Redesigning a nanobody against a thioredoxin family protein

The target was a thioredoxin family protein from Rhodobacterales, or possibly one domain of it.

Target sequence: MRNVIRLLGIGLALSAGAAWAEVRLVMAEQVGCAYCERWDDEIAEIYPKTGEGQAAPLLRYDIHSGTPASFELARPVNFTPTFILVVDGQEVNRIEGYPGEDFFWGLLGMMLERAEVPVVPAQPAGAEANG

Starting nanobody, numbered sequentially along its chain: QVQLQESGGGLVQAGGSLRLSCAASGNISSFNIMGWYRQAPGKEREFVAGIYNGFTLYADSVKGRFTISRDNAKNTVYLQMNSLKPEDTAVYYCAAGVNLEDPEYWGQGTQVTVSS

A model of the two together, with the target as the first chain:
């Protein structure tokens, strides 16, 4: 007589979503950098409030303190500021210098799109209507 | 030093087209953005179009009518101006630098006149 084997189906956790990319915008800077100061004046306060800034949170480092161990550059930094899009610890693109406010946002948006980084538009204050 | 030389300006009827050129020479590694600005009589100079690493920006007043492009082998940018209007009449300046809000290098300008 063959015994009836009870197959307990253990649901496998879907691993397709478990490997989400870690995305950072790295700002290479230094003391006395006039265009670093201009970016700070024009962009820095609003950056974390934008969809782009939430998709790629800012990480700053001073070029004289050495590159942080958390990422690898594709090539040396020769400009400050340099904005480096890092996905899973690897440089995938960069903006060398601060090209002005409109160019910065346009270039960052293009880099995020090419890297397939999803960007959710930031919600305006008081626009939440759904429960 | 960087030198910028504009060409291609002139007189054109409304609805017509012109193509401006700007050749860059000298220390071309000192800038990464090129663009076009214009100044009408009695007005401040204003941004028209810019290009950085293949990415382009346009002033709202020229979107859909003007196209900026770059020939990297010749270090030359072009401004194709279509559907020209009398209000496009200005001296057009080529500019280059590392920031479009404060370009370091400027050409001498080329006159564009659009007759009604």
């Amino acid at each position: 007589m063959r015994n009836v084997i009870r197959l307990l189906g253990i649901g496998l956790a879907l691993s397709a979503g478990a490997a989400w990319a870690e995305v950072r915008l790295v700002m290479a800077e230094q003391v006395g950098c006039a265009y670093c100061e201009r970016w700070d004046d024009e962009i820095a306060e609003i950056y974390p409030k934008t969809g782009e800034g939430q998709a790629a949170p800012l990480l700053r480092y001073d070029i004289h303190s050495g590159t942080p161990a958390s990422f690898e550059l594709a090539r040396p930094v020769n400009f400050t500021p340099t904005f480096i899009l890092v996905v899973d610890g690897q440089e995938v693109n960069r903006i060398e210098g601060y090209p002005g406010e409109d160019f910065f946002w346009g270039l960052l948006g293009m880099m995020l799109e090419r890297a397939e980084v999803p960007v959710v538009p930031a919600q305006p204050a008081g626009a939440e209507a759904n429960g | 030093q960087v030198q910028l030389q504009e060409s291609g300006g002139g007189l054109v009827q409304a609805g017509g087209s012109l193509r401006l050129s700007c050749a860059a020479s000298g220390n071309i590694s000192s800038f990464n953005i090129m663009g076009w600005y214009r100044q009408a009589p009695g007005k401040e100079r204003e941004f028209v179009a810019g290009i950085y690493n293949g990415f382009t920006l346009y002033a709202d007043s020229v979107k859909g009518r003007f196209t900026i492009s770059r020939d990297n082998a010749k270090n030359t940018v072009y401004l194709q101006m279509n559907s020209l209007k009398p209000e496009d009449t200005a001296v057009y300046y080529c500019a280059a630098g590392v920031n479009l809000e404060d370009p370091e290098y400027w050409g001498q300008g080329t006159q564009v006149t659009v007759s009604s």

All structures and changes in binding were computed predictions, unconfirmed by measurement.

Round 1 changed the nanobody's isoleucine 33 to glycine in CDR1 and tyrosine 52 to tryptophan in CDR2. Ile33 had rested against the target's Pro99, while Tyr52 had touched Phe103 and Leu107 and hydrogen-bonded to the Glu96 backbone. Computed binding went down, and the starting design stayed. Gly33 had no lasting contact, and Trp52 met the target's Ile95, Pro99 and Leu107 without the hydrogen bond. Either loss could have been responsible.

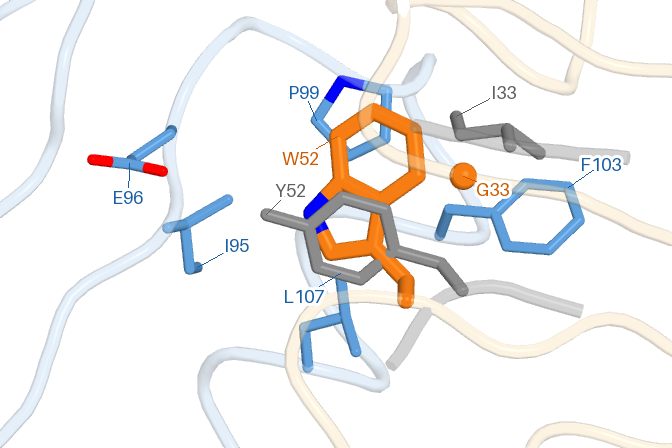
Tyrosine 52 to tryptophan and isoleucine 33 to glycine near the target's Glu96, Pro99 and Leu107, with old side chains gray, new ones orange and target residues blue. These views use one predicted model apiece and draw its polar contacts as dashes; some don't hold up in repeat predictions, and the text doesn't count them.

Round 2 combined glycine 50 to glutamine in CDR2 with glutamate 101 to lysine in CDR3. Gly50 had grazed the target's Phe103. The nanobody's Glu101 had lain against the target's Gly100 and hydrogen-bonded to the backbone of the target's Glu101, close to the like charges of that residue and Glu42. The variant was far inferior by the score and was dropped. It could not be placed reliably on the target, so no contacts explain the result.

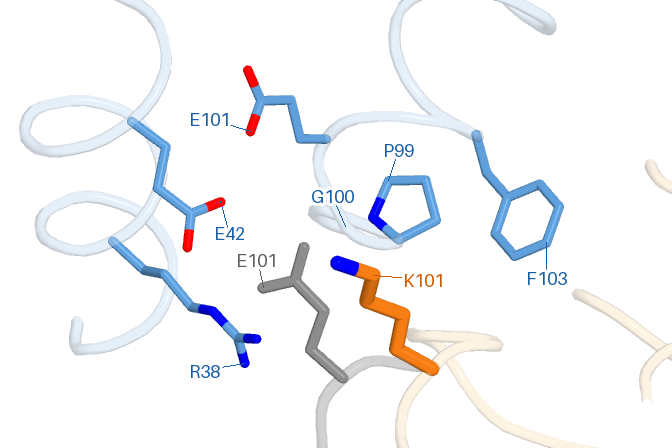
Glutamate 101 to lysine near the target's Glu42, Gly100 and Glu101.

Round 3 changed isoleucine 51 to proline and tyrosine 52 to phenylalanine. Ile51 had only brushed the target's Phe103, whereas Tyr52 had contacted Phe103, Leu107 and the Glu96 backbone. This was expected to be a much weaker binder, and the starting design was retained. Its position on the target was uncertain. Proline may have distorted the backbone, or the missing tyrosine hydroxyl may have mattered.

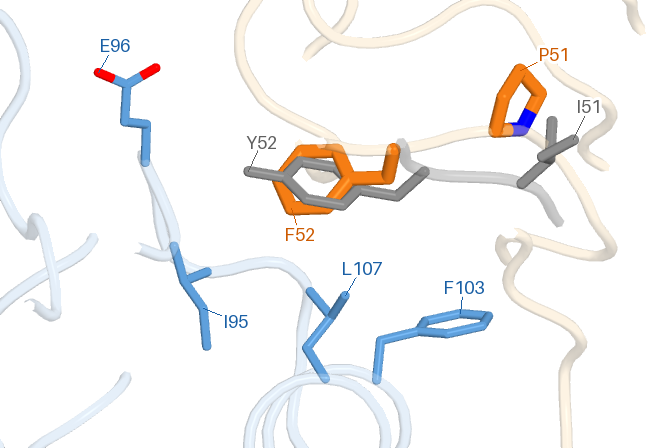
Tyrosine 52 to phenylalanine and isoleucine 51 to proline near the target's Glu96, Phe103 and Leu107.

Round 4 paired glycine 54 to aspartate in CDR2 with glutamate 101 to aspartate. Gly54 had no regular partner, and the nanobody's Glu101 had sat near the target's Glu42 and Glu101. Computed binding went up, making this the best design so far. Asp54 formed a salt bridge with the target's Arg114. The shorter Asp101 kept the backbone hydrogen bond and stayed near Glu42, but cleared the charge of the target's Glu101. Tyr52 also gained a hydrogen bond to the target's Arg94 backbone. Added attraction and reduced repulsion may both have helped.

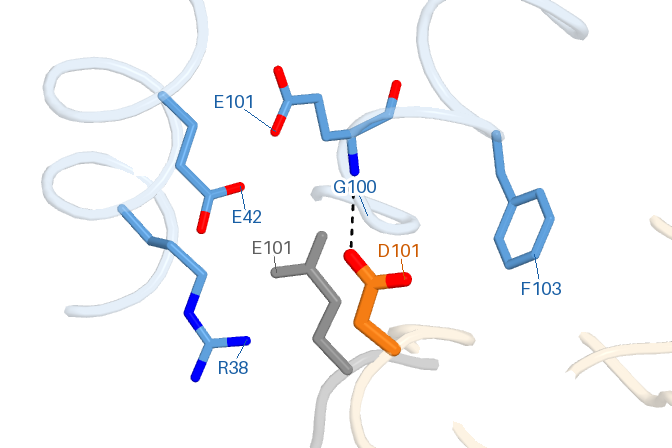
Glutamate 101 to aspartate near the target's Glu42, Gly100 and Glu101.

Round 5 changed leucine 57 to serine in CDR2 and asparagine 99 to threonine in CDR3. Leu57 had touched the target's Phe103 and Met110. Asn99 had nestled against the target's Tyr35 and Pro99 and hydrogen-bonded to the Tyr98 backbone. Predicted binding fell sharply, and both replacements were discarded. No dependable arrangement of the complex emerged, though the loss of leucine's hydrophobic bulk or of asparagine's amide could be the cause.

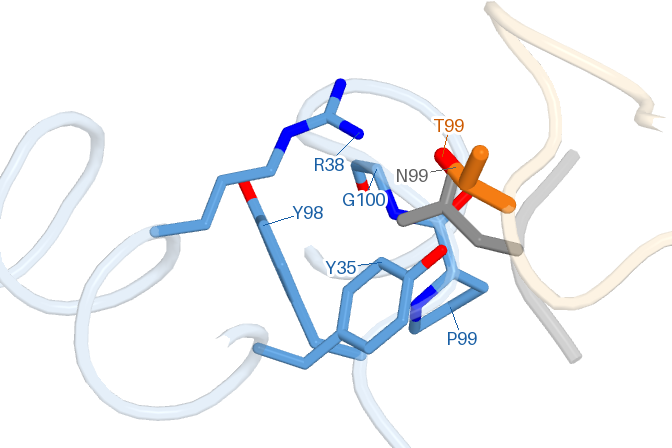
Asparagine 99 to threonine near the target's Tyr35, Tyr98 and Pro99.

Round 6 changed asparagine 32 to arginine in CDR1, where Asn32 had hydrogen-bonded to the backbone of the target's Glu96. The variant was superior by the score and became the best design so far. Arg32 formed a salt bridge with Glu96 and lay against Phe79, while the nanobody's Val98 gained contact with the target's Gly97. A long, positive side chain probably suited a site offering both an acid and an aromatic ring.

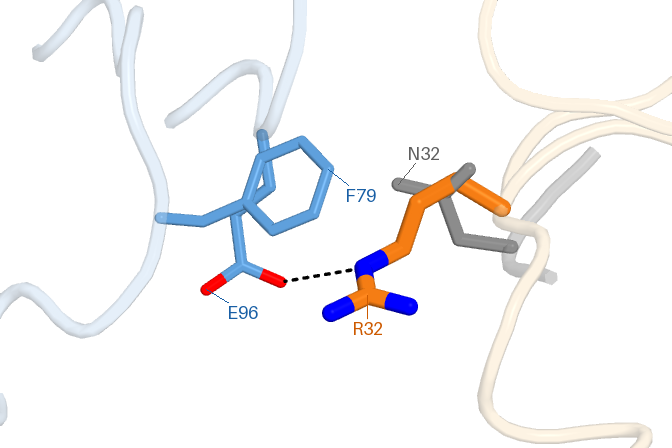
Asparagine 32 to arginine beside the target's Phe79 and Glu96.

Round 7 changed arginine 32 to alanine, at the position that had engaged the target's Phe79 and Glu96. Computed binding went down steeply, so arginine stayed. Ala32 scarcely reached Glu96, and the nanobody's Val98 lost the target's Phe79 and Gly97. This supported the inference that arginine's charge and reach were useful here.

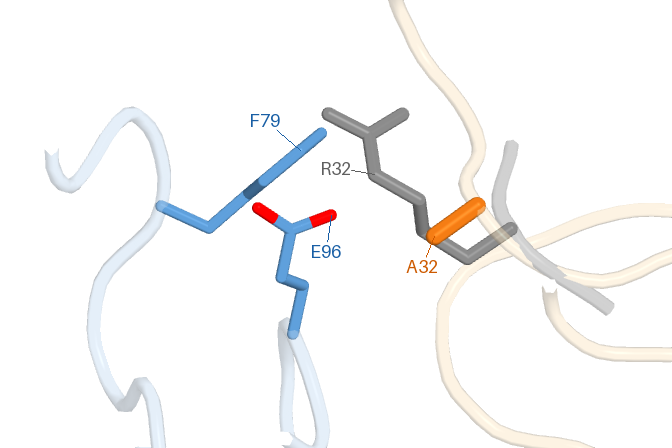
Arginine 32 to alanine beside the target's Phe79 and Glu96.

Round 8 changed phenylalanine 55 to leucine in CDR2. Phe55 had spanned the target's strand residue Asn93 and helix residues Leu107, Met110, Met111 and Arg114. A weaker binder was expected, and phenylalanine was kept. Leu55 settled against the target's Phe103, Gly106 and Leu107, and Tyr52 lost its hydrogen bond to Arg94. Leucine was likely too small to bridge strand and helix as the ring had.

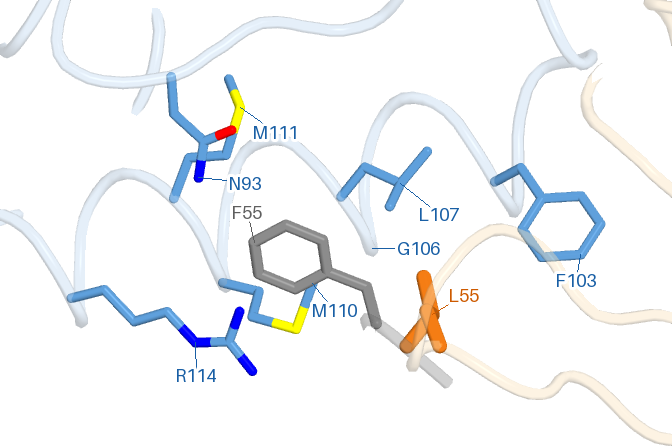
Phenylalanine 55 to leucine near the target's Asn93, Phe103, Leu107, Met110 and Arg114.

Round 9 changed leucine 57 to threonine, where the leucine had leaned on the target's Phe103. The result was inferior by the score and was set aside. Thr57 still touched Phe103, but Phe55 traded the target's Asn93 and Met111 for Phe103 and Gly106, and Tyr52 lost its bond to Arg94. A smaller, more polar side chain may have let CDR2 settle less favorably.

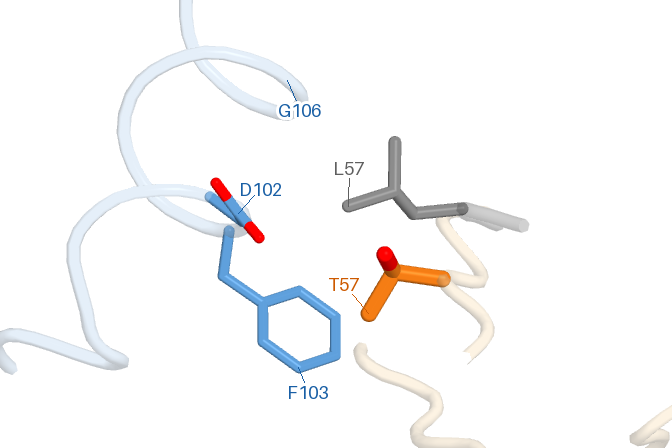
Leucine 57 to threonine near the target's Phe103 and Gly106.

Round 10 combined glycine 50 to asparagine with aspartate 102 to asparagine in CDR3. Gly50 had skimmed the target's Phe103, and in this model the nanobody's Asp102 had only light contact with the target's Tyr35 and Arg38. Computed binding dropped a long way, and neither replacement was kept. Asn50 pressed against Phe103, Asn102 had no consistent partner, and Asp101 lost its hydrogen bond to the target's backbone. Crowding at position 50, the loss of negative charge near Arg38, or both could account for this.

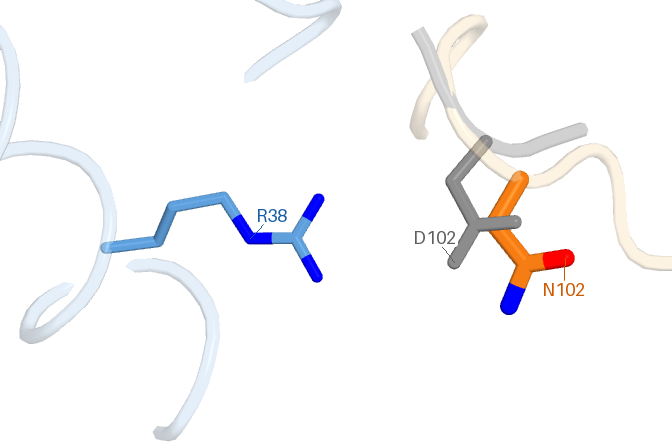
Aspartate 102 to asparagine near the target's Arg38.

Round 11 changed glycine 50 to tyrosine, alone, at the spot just within reach of the target's Phe103. The variant was expected to be a far weaker binder, so glycine remained. Tyr50 met Phe103, but Val98 lost the target's Gly97 and Asp101 lost its backbone hydrogen bond. Every variant with a side chain here had fared badly, suggesting that there was little room for one.

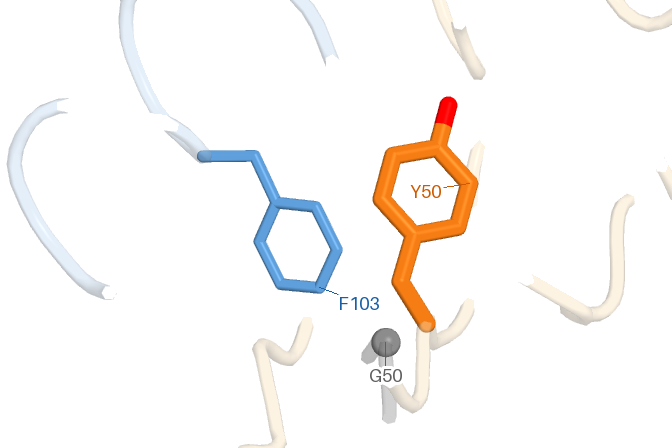
Glycine 50 to tyrosine beside the target's Phe103.

Round 12 changed leucine 100 to methionine in CDR3. Leu100 had touched the target's Phe103 and shared a backbone-to-backbone hydrogen bond with Pro99. Computed binding rose, and this became the best design so far. Met100 kept both interactions, although Asp101 lost its hydrogen bond to the target's Glu101. The contacts do not explain the gain, but flexible, unbranched methionine may have fitted the ring better.

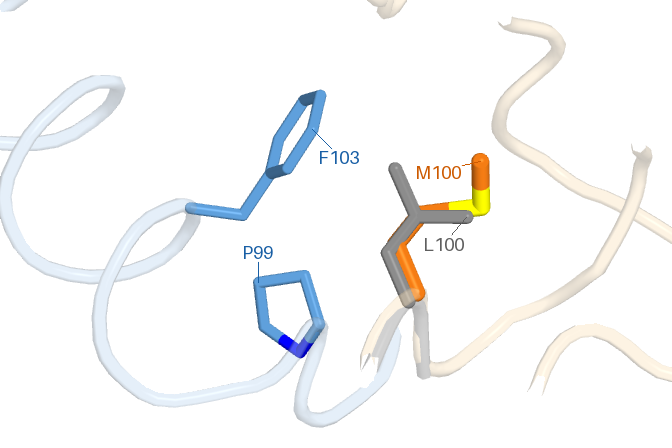
Leucine 100 to methionine beside the target's Pro99 and Phe103.

Round 13 changed leucine 57 to tyrosine and asparagine 99 to glycine. Leu57 now covered the target's Phe103, Gly106, Leu107 and Met110, and Asn99 still engaged Tyr35, Tyr98 and Pro99. By the score the pair was far inferior, and it was dropped. Tyr57 touched the target's Asp102, Phe103 and Gly106 but left Leu107 and Met110. Gly99 made only faint contact, and Tyr52 lost its bond to Arg94. The fit probably suffered at both sites, in unknown proportions.

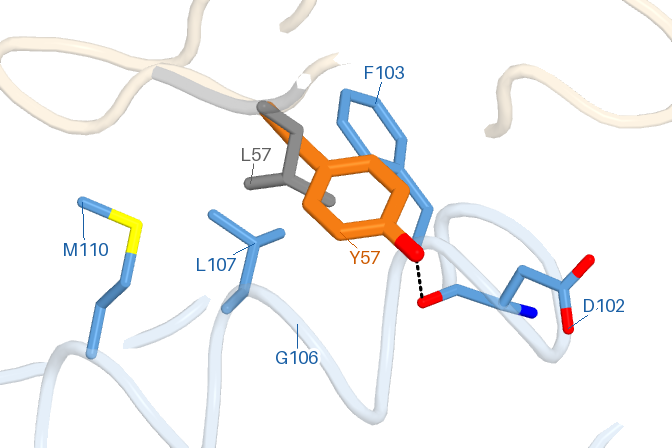
Leucine 57 to tyrosine near the target's Asp102, Phe103, Leu107 and Met110.

Round 14 changed leucine 57 to isoleucine, facing the target's Phe103, Gly106, Leu107 and Met110. Computed binding was essentially unchanged, and leucine stayed. Ile57 touched the same residues, suggesting that size and hydrophobicity mattered more here than the position of the branch.

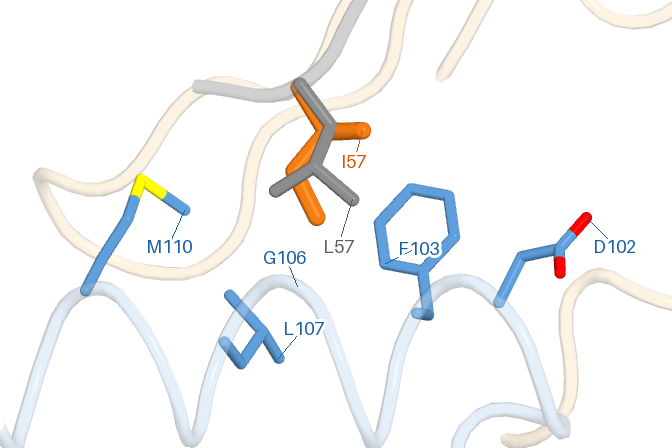
Leucine 57 to isoleucine near the target's Phe103, Gly106, Leu107 and Met110.

Round 15 changed aspartate 102 to glycine. In the best design so far, this aspartate formed a salt bridge with the target's Arg38. A much weaker binder was expected, and aspartate was retained. The nanobody shifted on the target, Gly102 merely brushed Tyr98 and Pro99, and Asn99 lost its hold on Tyr35, Tyr98 and Pro99. The salt bridge had probably helped hold CDR3 in place, although glycine's flexibility may also have contributed.

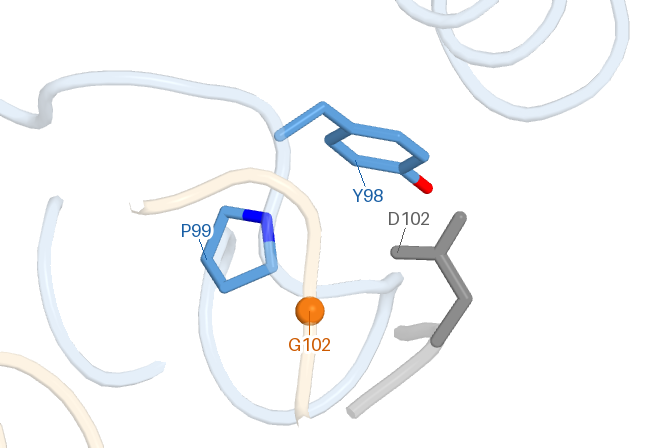
Aspartate 102 to glycine near the target's Tyr98 and Pro99, with the old nanobody laid onto the new pose.

The best design overall came from round 12 and carried Arg32, Asp54, Met100 and Asp101. It was expected to be a far stronger binder than the starting nanobody, and its interface was modelled with confidence.

Final sequence: QVQLQESGGGLVQAGGSLRLSCAASGNISSFRIMGWYRQAPGKEREFVAGIYNDFTLYADSVKGRFTISRDNAKNTVYLQMNSLKPEDTAVYYCAAGVNMDDPEYWGQGTQVTVSS

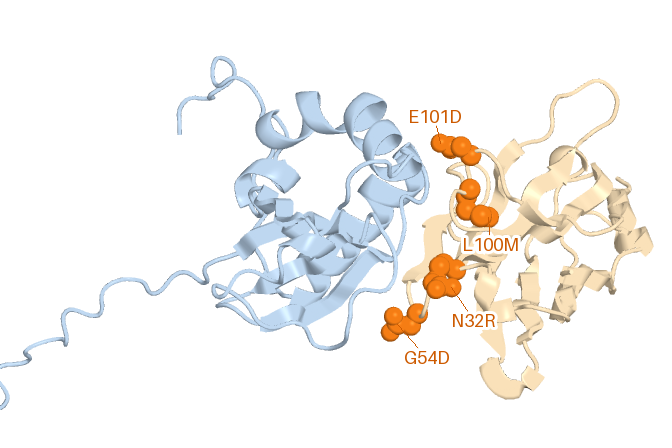
The whole final complex, with the target pale blue, the nanobody pale orange and the side chains that differ from the start as orange spheres.

The predictions favored a hydrophobic center around the target's Phe103, Leu107 and Met110. On the nanobody, that meant an aromatic ring at 55, leucine or isoleucine at 57, and methionine at 100, supported by Ile33 and the framework residue Phe47. Tyr52 and Asn99 supplied hydrogen bonds to the target's backbone, though each was replaced only alongside another residue.

Around that center, the predictions favored complementary charges: Arg32 for the target's Glu96 and Phe79, Asp102 for its Arg38, and Asp54 for its Arg114, the last tested only together with the shorter acid at 101. They disfavored adding a side chain at 50, shrinking the residue at 32 or 55, placing a small polar residue at 57, and removing the negative charge at 102.